Client: What surface of the target does the binder cover?

Consultant: A largely hydrophobic stretch of strands and bordering loops on a Lactobacillus M24 family metallopeptidase. The minibinder lays two helices across it. Every structure and binding outcome here is computed, not measured.

Client: Here is the target: MSFPLIVQAGESAARVSGLPSQKGVQAGDMVIFDLGIMKDGYASDVSRTVALGEISPAKWEIYETVWLAQETAARAARPGMTAGELDQVARGVIEEAGYGQYFTHRLGHGIGMQVHEPVNLEPGSKQKLEAGMCFSIEPGIYLPGVGGVRIEDCGWLGEDGFHPFTKTRKDLLLL

And the starting binder: QESALMQAVERAIDIVFEEFEEAIMEGFSDYSDEKKEKVLKKAEEFKEDFLEMAAELLEAIDKR

Folding the sequences together gives this model.
Amino acid sequence: MSFPLIVQAGESAARVSGLPSQKGVQAGDMVIFDLGIMKDGYASDVSRTVALGEISPAKWEIYETVWLAQETAARAARPGMTAGELDQVARGVIEEAGYGQYFTHRLGHGIGMQVHEPVNLEPGSKQKLEAGMCFSIEPGIYLPGVGGVRIEDCGWLGEDGFHPFTKTRKDLLLL
Amino acid sequence: QESALMQAVERAIDIVFEEFEEAIMEGFSDYSDEKKEKVLKKAEEFKEDFLEMAAELLEAIDKR
Repeated sequence: MSFPLIVQAGESAARVSGLPSQKGVQAGDMVIFDLGIMKDGYASDVSRTVALGEISPAKWEIYETVWLAQETAARAARPGMTAGELDQVARGVIEEAGYGQYFTHRLGHGIGMQVHEPVNLEPGSKQKLEAGMCFSIEPGIYLPGVGGVRIEDCGWLGEDGFHPFTKTRKDLLLL
Repeated sequence: QESALMQAVERAIDIVFEEFEEAIMEGFSDYSDEKKEKVLKKAEEFKEDFLEMAAELLEAIDKR
């Protein structure tokens, strides 16, 4: 579990969260860090998950599944797909691994003011993705009693695909 | 020159990571001092990744 820390600067706000509020952390845990920045009506987010020491094979599996889902969706994104089709690309990876019921939220959301309406990467959406749109791709698996993983990049959609704003590693970092 | 917003984001990251490092020290209390120092060094490397990501996100927003 994590909690947000929001920092304000005029009409801008930033949020960073990473620490479970009441249980602390221990070896074998995974911790989700989520950083959000809003400036001039544009928002951009990034999430990374780290492991504290050696983790169980089950935790490795959910991490690798989320990582594969995120990368697969990022590589598949193209103008002309529907938002629901892109959601299904990532969701299908997670479902095939057996974790579909634990991916409990939409794949992502629009950021900024570049679209007529905000895009929502969610099951069944028929909204067409267009070049110039900006959105997040943030699959996650949350297993009660075991742990949670989310990996999120925000980026823009070009004619040639999705271009993440951040270039930081997404492989699992063991602390 | 670093913007006021970036400075605020850096302070937020510092606070979160201070809490994280304190939680590590408590949660790894049975580890040797050498193991704890290694874990904390990796946590600082991860914090630098977050600082870099924050800068990249702000740059992307500024180019819009």

Each step alters the parent, the best design so far. First comes phenylalanine 17 to tyrosine, where the binder touches target Phe33. Does its hold change?

Consultant: Yes, it is predicted to loosen. Tyrosine still meets Phe33, but its hydroxyl may be unwelcome in these oily surroundings.

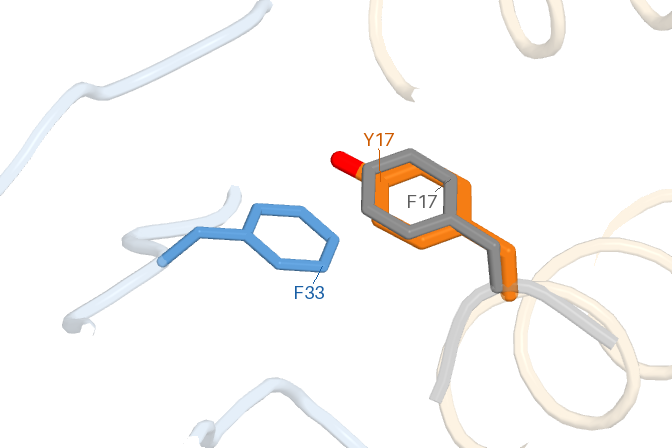
Phenylalanine 17 to tyrosine beside target Phe33, with old side chains gray, new ones orange and target residues blue. Throughout, dashed lines are the polar contacts of just the one model drawn; some don't hold up in repeat predictions, and the text doesn't count them.

Client: Next are alanine 23 to serine and phenylalanine 28 to tyrosine. The alanine grazes target Val25; the phenylalanine rests on target Gln26, Ala27 and Leu52. Is binding preserved?

Consultant: Preserved and improved, in the prediction, so this becomes the parent. Ser23 hydrogen-bonds to the target's Val25 backbone, and Tyr28 keeps Ala27 and Leu52. Anchoring that loop plausibly helps, though neither swap can take sole credit.

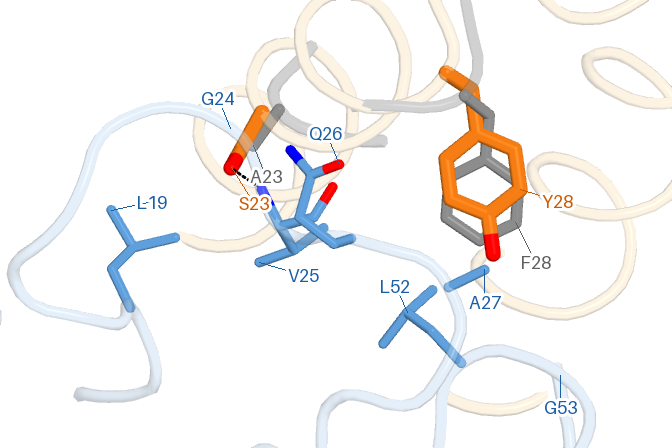
Alanine 23 to serine and phenylalanine 28 to tyrosine near target Val25, Ala27 and Leu52.

Client: Binder Glu56 touches target Thr166 and hydrogen-bonds to the Lys167 backbone. How would glutamate 56 to glutamine fare?

Consultant: Likely on par with the parent, which stays. Glutamine keeps both interactions, so the charge seems dispensable.

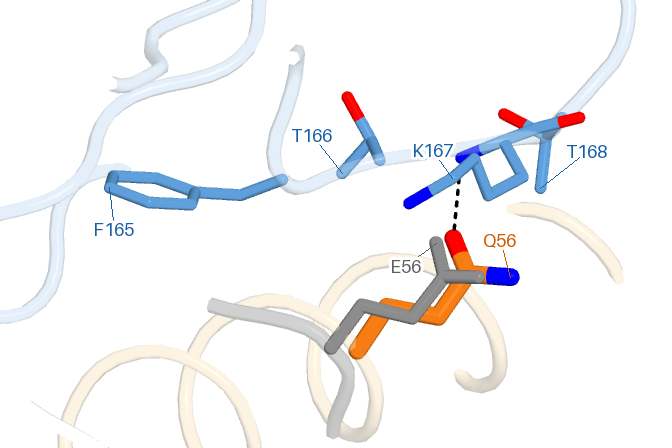
Glutamate 56 to glutamine beside target Thr166 and Lys167.

Client: What do valine 16 to phenylalanine and methionine 53 to asparagine do to affinity? The valine contacts the target's Leu5 and Val16; the methionine, its Val46, Arg48, Thr166 and Thr168.

Consultant: They sharply reduce predicted affinity. The new ring reaches target Ser17, Gly18 and Phe33, and asparagine hydrogen-bonds to Thr168, but binder Ser23 loses its backbone pairing with Val25. The ring may displace the first helix, though either swap could be responsible.

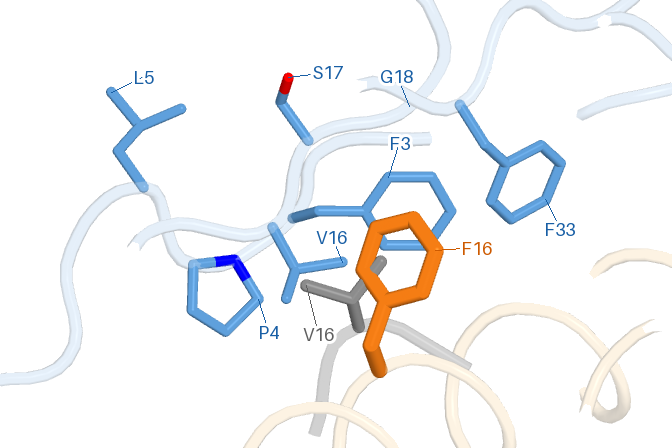
Valine 16 to phenylalanine among target Leu5, Val16, Ser17, Gly18 and Phe33.

Client: Rate isoleucine 15 to leucine with glutamate 52 to aspartate: positive, negative or null? The isoleucine touches target Leu5; the glutamate has no stable partner.

Consultant: Null, most likely. Neither replacement settles against the target, suggesting both positions are peripheral.

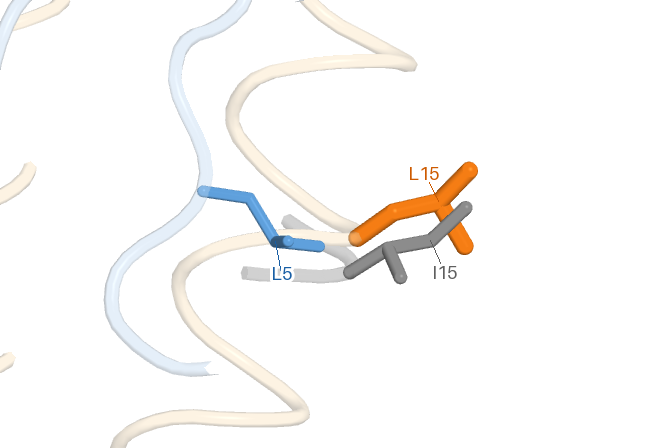
Isoleucine 15 to leucine near target Leu5.

Client: True or false: phenylalanine 17 to proline, at the contact with target Phe33, weakens binding.

Consultant: True, and greatly, by prediction. No reliable bound arrangement emerges. Proline removes the aromatic ring and lacks the backbone hydrogen a helix needs, so it probably distorts the first helix.

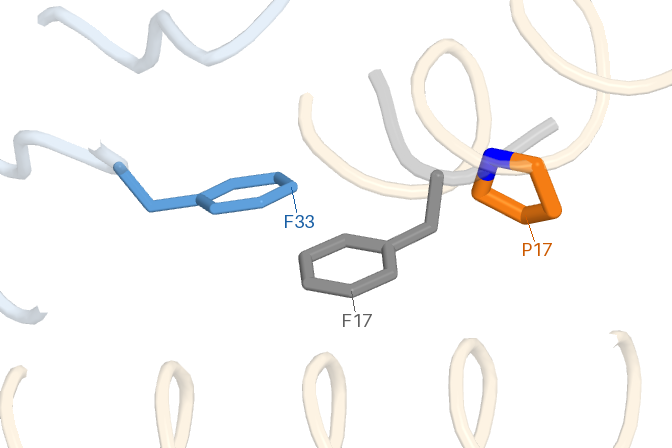
Phenylalanine 17 to proline, overlaid on the parent's pose beside target Phe33.

Client: Take phenylalanine 17 to glutamate with leucine 57 to phenylalanine. Besides that Phe33 contact, this involves the leucine's seat among target Leu35, Ser44, Asp45, Val46, Phe165 and Thr166. Does the grip change?

Consultant: Yes, the modelled grip is far worse, with no trustworthy placement. Charge beside Phe33 or crowding at the leucine's seat could each explain it.

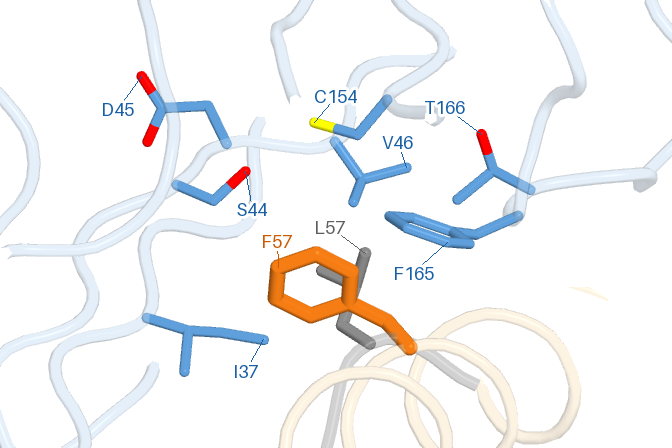
Leucine 57 to phenylalanine among target Ser44, Asp45, Val46 and Phe165.

Client: Does binding survive glutamate 56 to glutamine with leucine 58 to valine? The glutamate meets target Thr166 and Lys167; the leucine skims target Ile37 and Lys39.

Consultant: It is predicted to improve, giving a new parent. Glutamine keeps its contacts and valine only brushes Ile37, while binder Leu5 gains Ile37 and binder Asp62 loses its salt bridge to Lys39. Glutamine alone changes little, which points to valine or the combination. Perhaps a shorter side chain lets the helices settle.

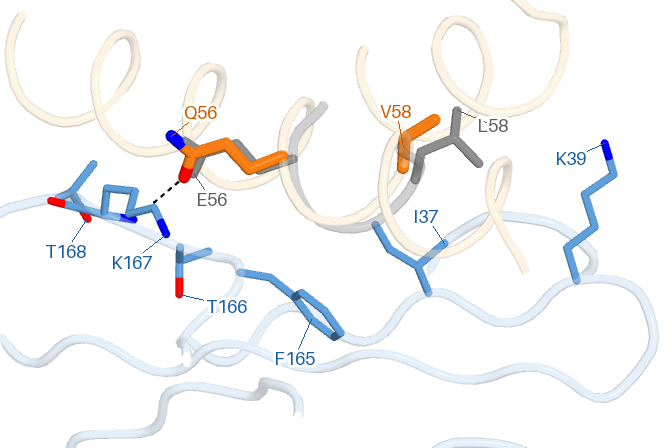
Glutamate 56 to glutamine and leucine 58 to valine near target Ile37, Lys39, Thr166 and Lys167.

Client: Binder Phe20 nestles among target Leu5, Val31, Phe33 and Leu175. How would phenylalanine 20 to tyrosine compare?

Consultant: Likely far worse than the parent, with no dependable pose. This hydrophobic pocket probably offers a hydroxyl neither room nor a partner.

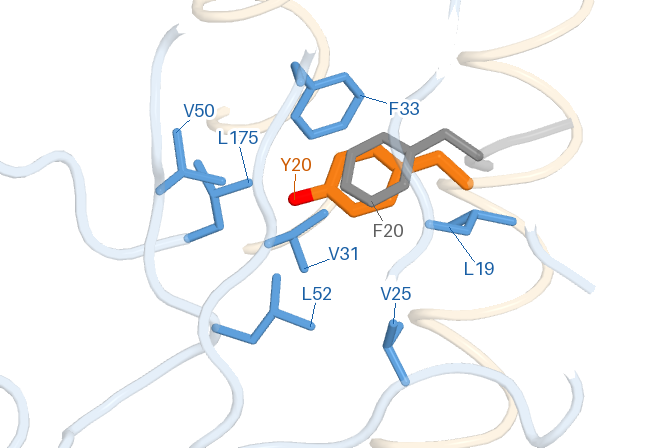
Phenylalanine 20 to tyrosine among target Val31, Phe33 and Leu175.

Client: How do phenylalanine 50 to tryptophan and leucine 57 to tyrosine affect affinity? The phenylalanine lies on target Phe33 and Leu35, the leucine in its seat around Val46.

Consultant: Expected affinity drops steeply. Tryptophan adds target Asp34, Val46 and Arg48, and tyrosine hydrogen-bonds to the Asp45 and Cys154 backbones. Yet binder Val9, Phe20 and Val39 lose contacts, so the combined bulk may lever the helices out of place.

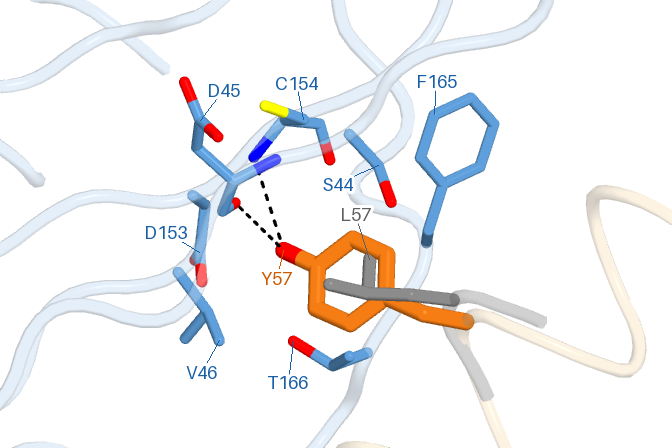
Leucine 57 to tyrosine near target Asp45, Val46 and Cys154.

Client: How do you rate glutamate 26 to isoleucine, which lies against target Lys23 and Gly24?

Consultant: Most likely null for affinity. Isoleucine touches the same residues, so this loop contact apparently needs no charge.

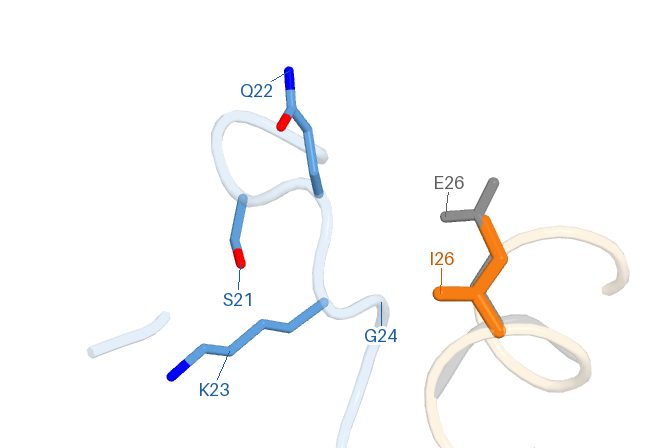
Glutamate 26 to isoleucine beside target Lys23 and Gly24.

Client: True or false: glutamate 19 to asparagine with alanine 54 to leucine weakens binding. The glutamate touches target Val16; the alanine just reaches target Leu35 and Ile37.

Consultant: True, with a large predicted loss. Asparagine only grazes target Leu19, leucine presses on Leu35, and binder Ser23 loses its backbone pairing. Leucine may act as a wedge, but the effects can't be separated.

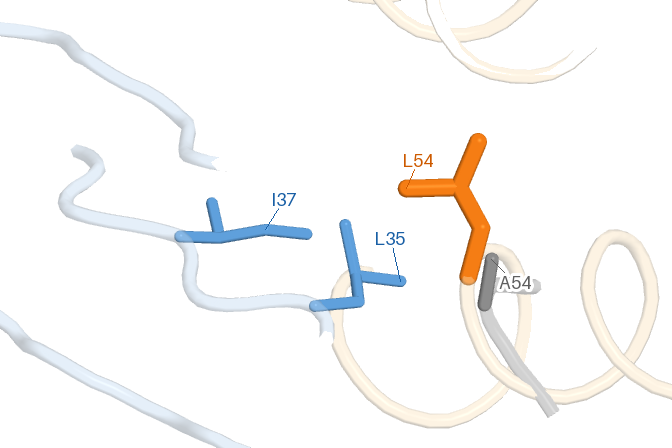
Alanine 54 to leucine beside target Leu35 and Ile37.

Client: Do glutamate 26 to tyrosine and leucine 57 to lysine alter the hold? These are the contacts at target Lys23 and Gly24, and around Val46.

Consultant: Yes, the computed hold is far weaker, and no convincing complex forms. Burying lysine's charge is the likelier cause, since position 26 tolerates isoleucine, though tyrosine isn't cleared.

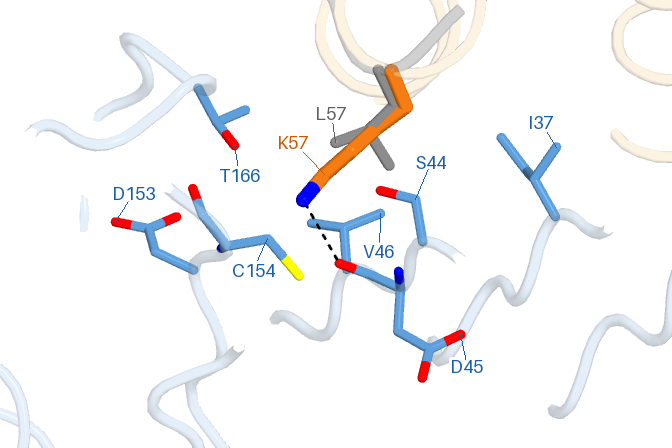
Leucine 57 to lysine among target Ile37, Ser44, Asp45 and Val46.

Client: Is binding retained with serine 23 to tryptophan and glycine 27 to tyrosine? The serine hydrogen-bonds to target Val25, the glycine to the target's Lys23 backbone.

Consultant: No, predicted binding falls heavily. Tryptophan reaches target Pro20, Val31 and Leu52, and tyrosine bonds to the backbone from Gln26 to Gly28. But the original hydrogen bonds vanish and the binder shifts, suggesting this loop needs small neighbors.

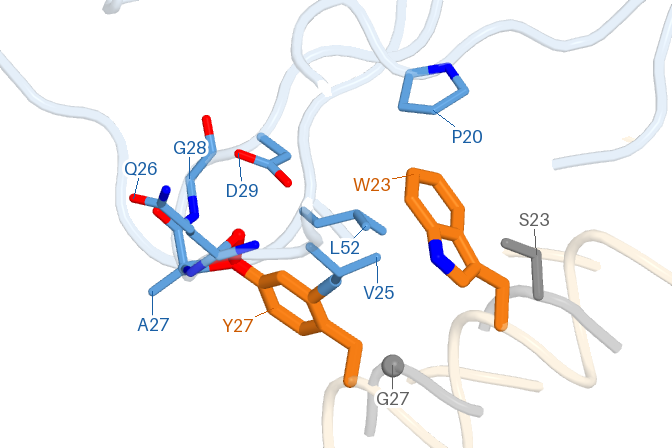
Serine 23 to tryptophan and glycine 27 to tyrosine near target Pro20, Val25, Gln26 and Leu52.

Client: Binder Met53 spans target Val46, Arg48, Thr166 and Thr168. How would methionine 53 to alanine fare?

Consultant: Likely better than the parent, which it replaces. Alanine keeps only Thr168, but binder Phe50 now reaches Val46 and Arg48, perhaps using the vacated space. Asparagine also shortens this side chain, but it is polar and comes paired with another swap.

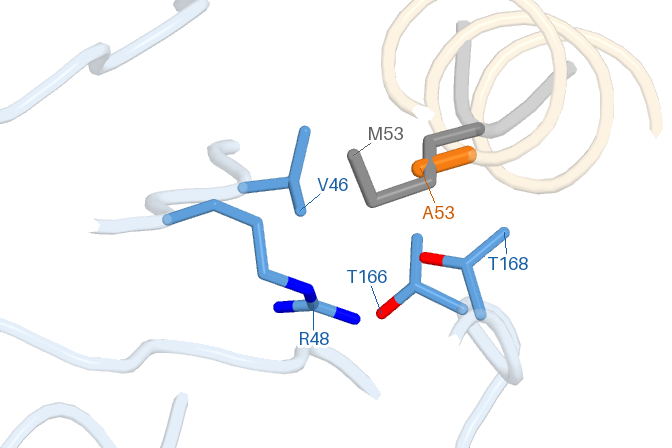
Methionine 53 to alanine near target Val46, Arg48, Thr166 and Thr168.

Client: What does valine 9 to alanine do to affinity? The valine contacts target Ala9, Leu35 and Ile37.

Consultant: It leaves predicted affinity about the same, so the parent stays. Alanine merely grazes the target's Ala9; the contacts don't explain why that costs so little.

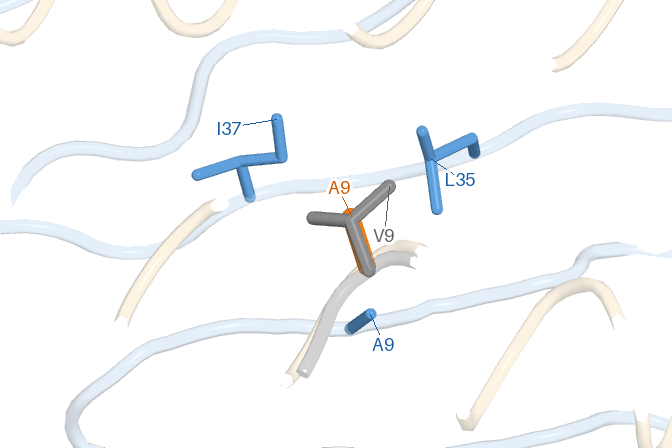
Valine 9 to alanine near target Ala9, Leu35 and Ile37.

Client: Which design is best overall?

Consultant: The one carrying binder Ser23, Tyr28, Ala53, Gln56 and Val58, predicted to bind far better than the start: QESALMQAVERAIDIVFEEFEESIMEGYSDYSDEKKEKVLKKAEEFKEDFLEAAAQLVEAIDKR

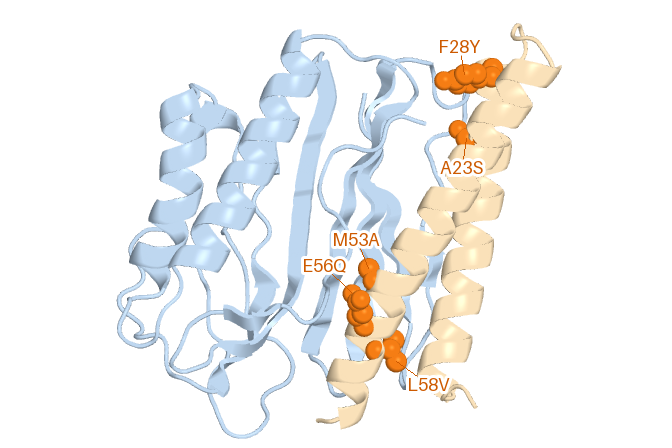
The final complex, with the target pale blue, the binder pale orange and changed side chains as orange spheres.

Client: So what does this target want?

Consultant: The predictions favor a hydrophobic center, with binder Phe17, Phe20, Phe46 and Phe50 around target Phe33, binder Val16 alongside, and Leu57 against target Val46. At the edges, they favor small binder residues at 23 and 27, with Ser23 bonding to the target's Val25 backbone, and a polar residue at 56 reaching its Lys167 backbone. Compact side chains suit binder positions 53 and probably 58, while 9, 15, 26 and 52 allow some latitude.

They disfavor hydroxyls at binder positions 17 and 20, and proline at 17. On evidence from paired swaps only, they also disfavor buried charge and extra bulk at 16, 23, 27, 50, 54 and 57, even when it adds contacts.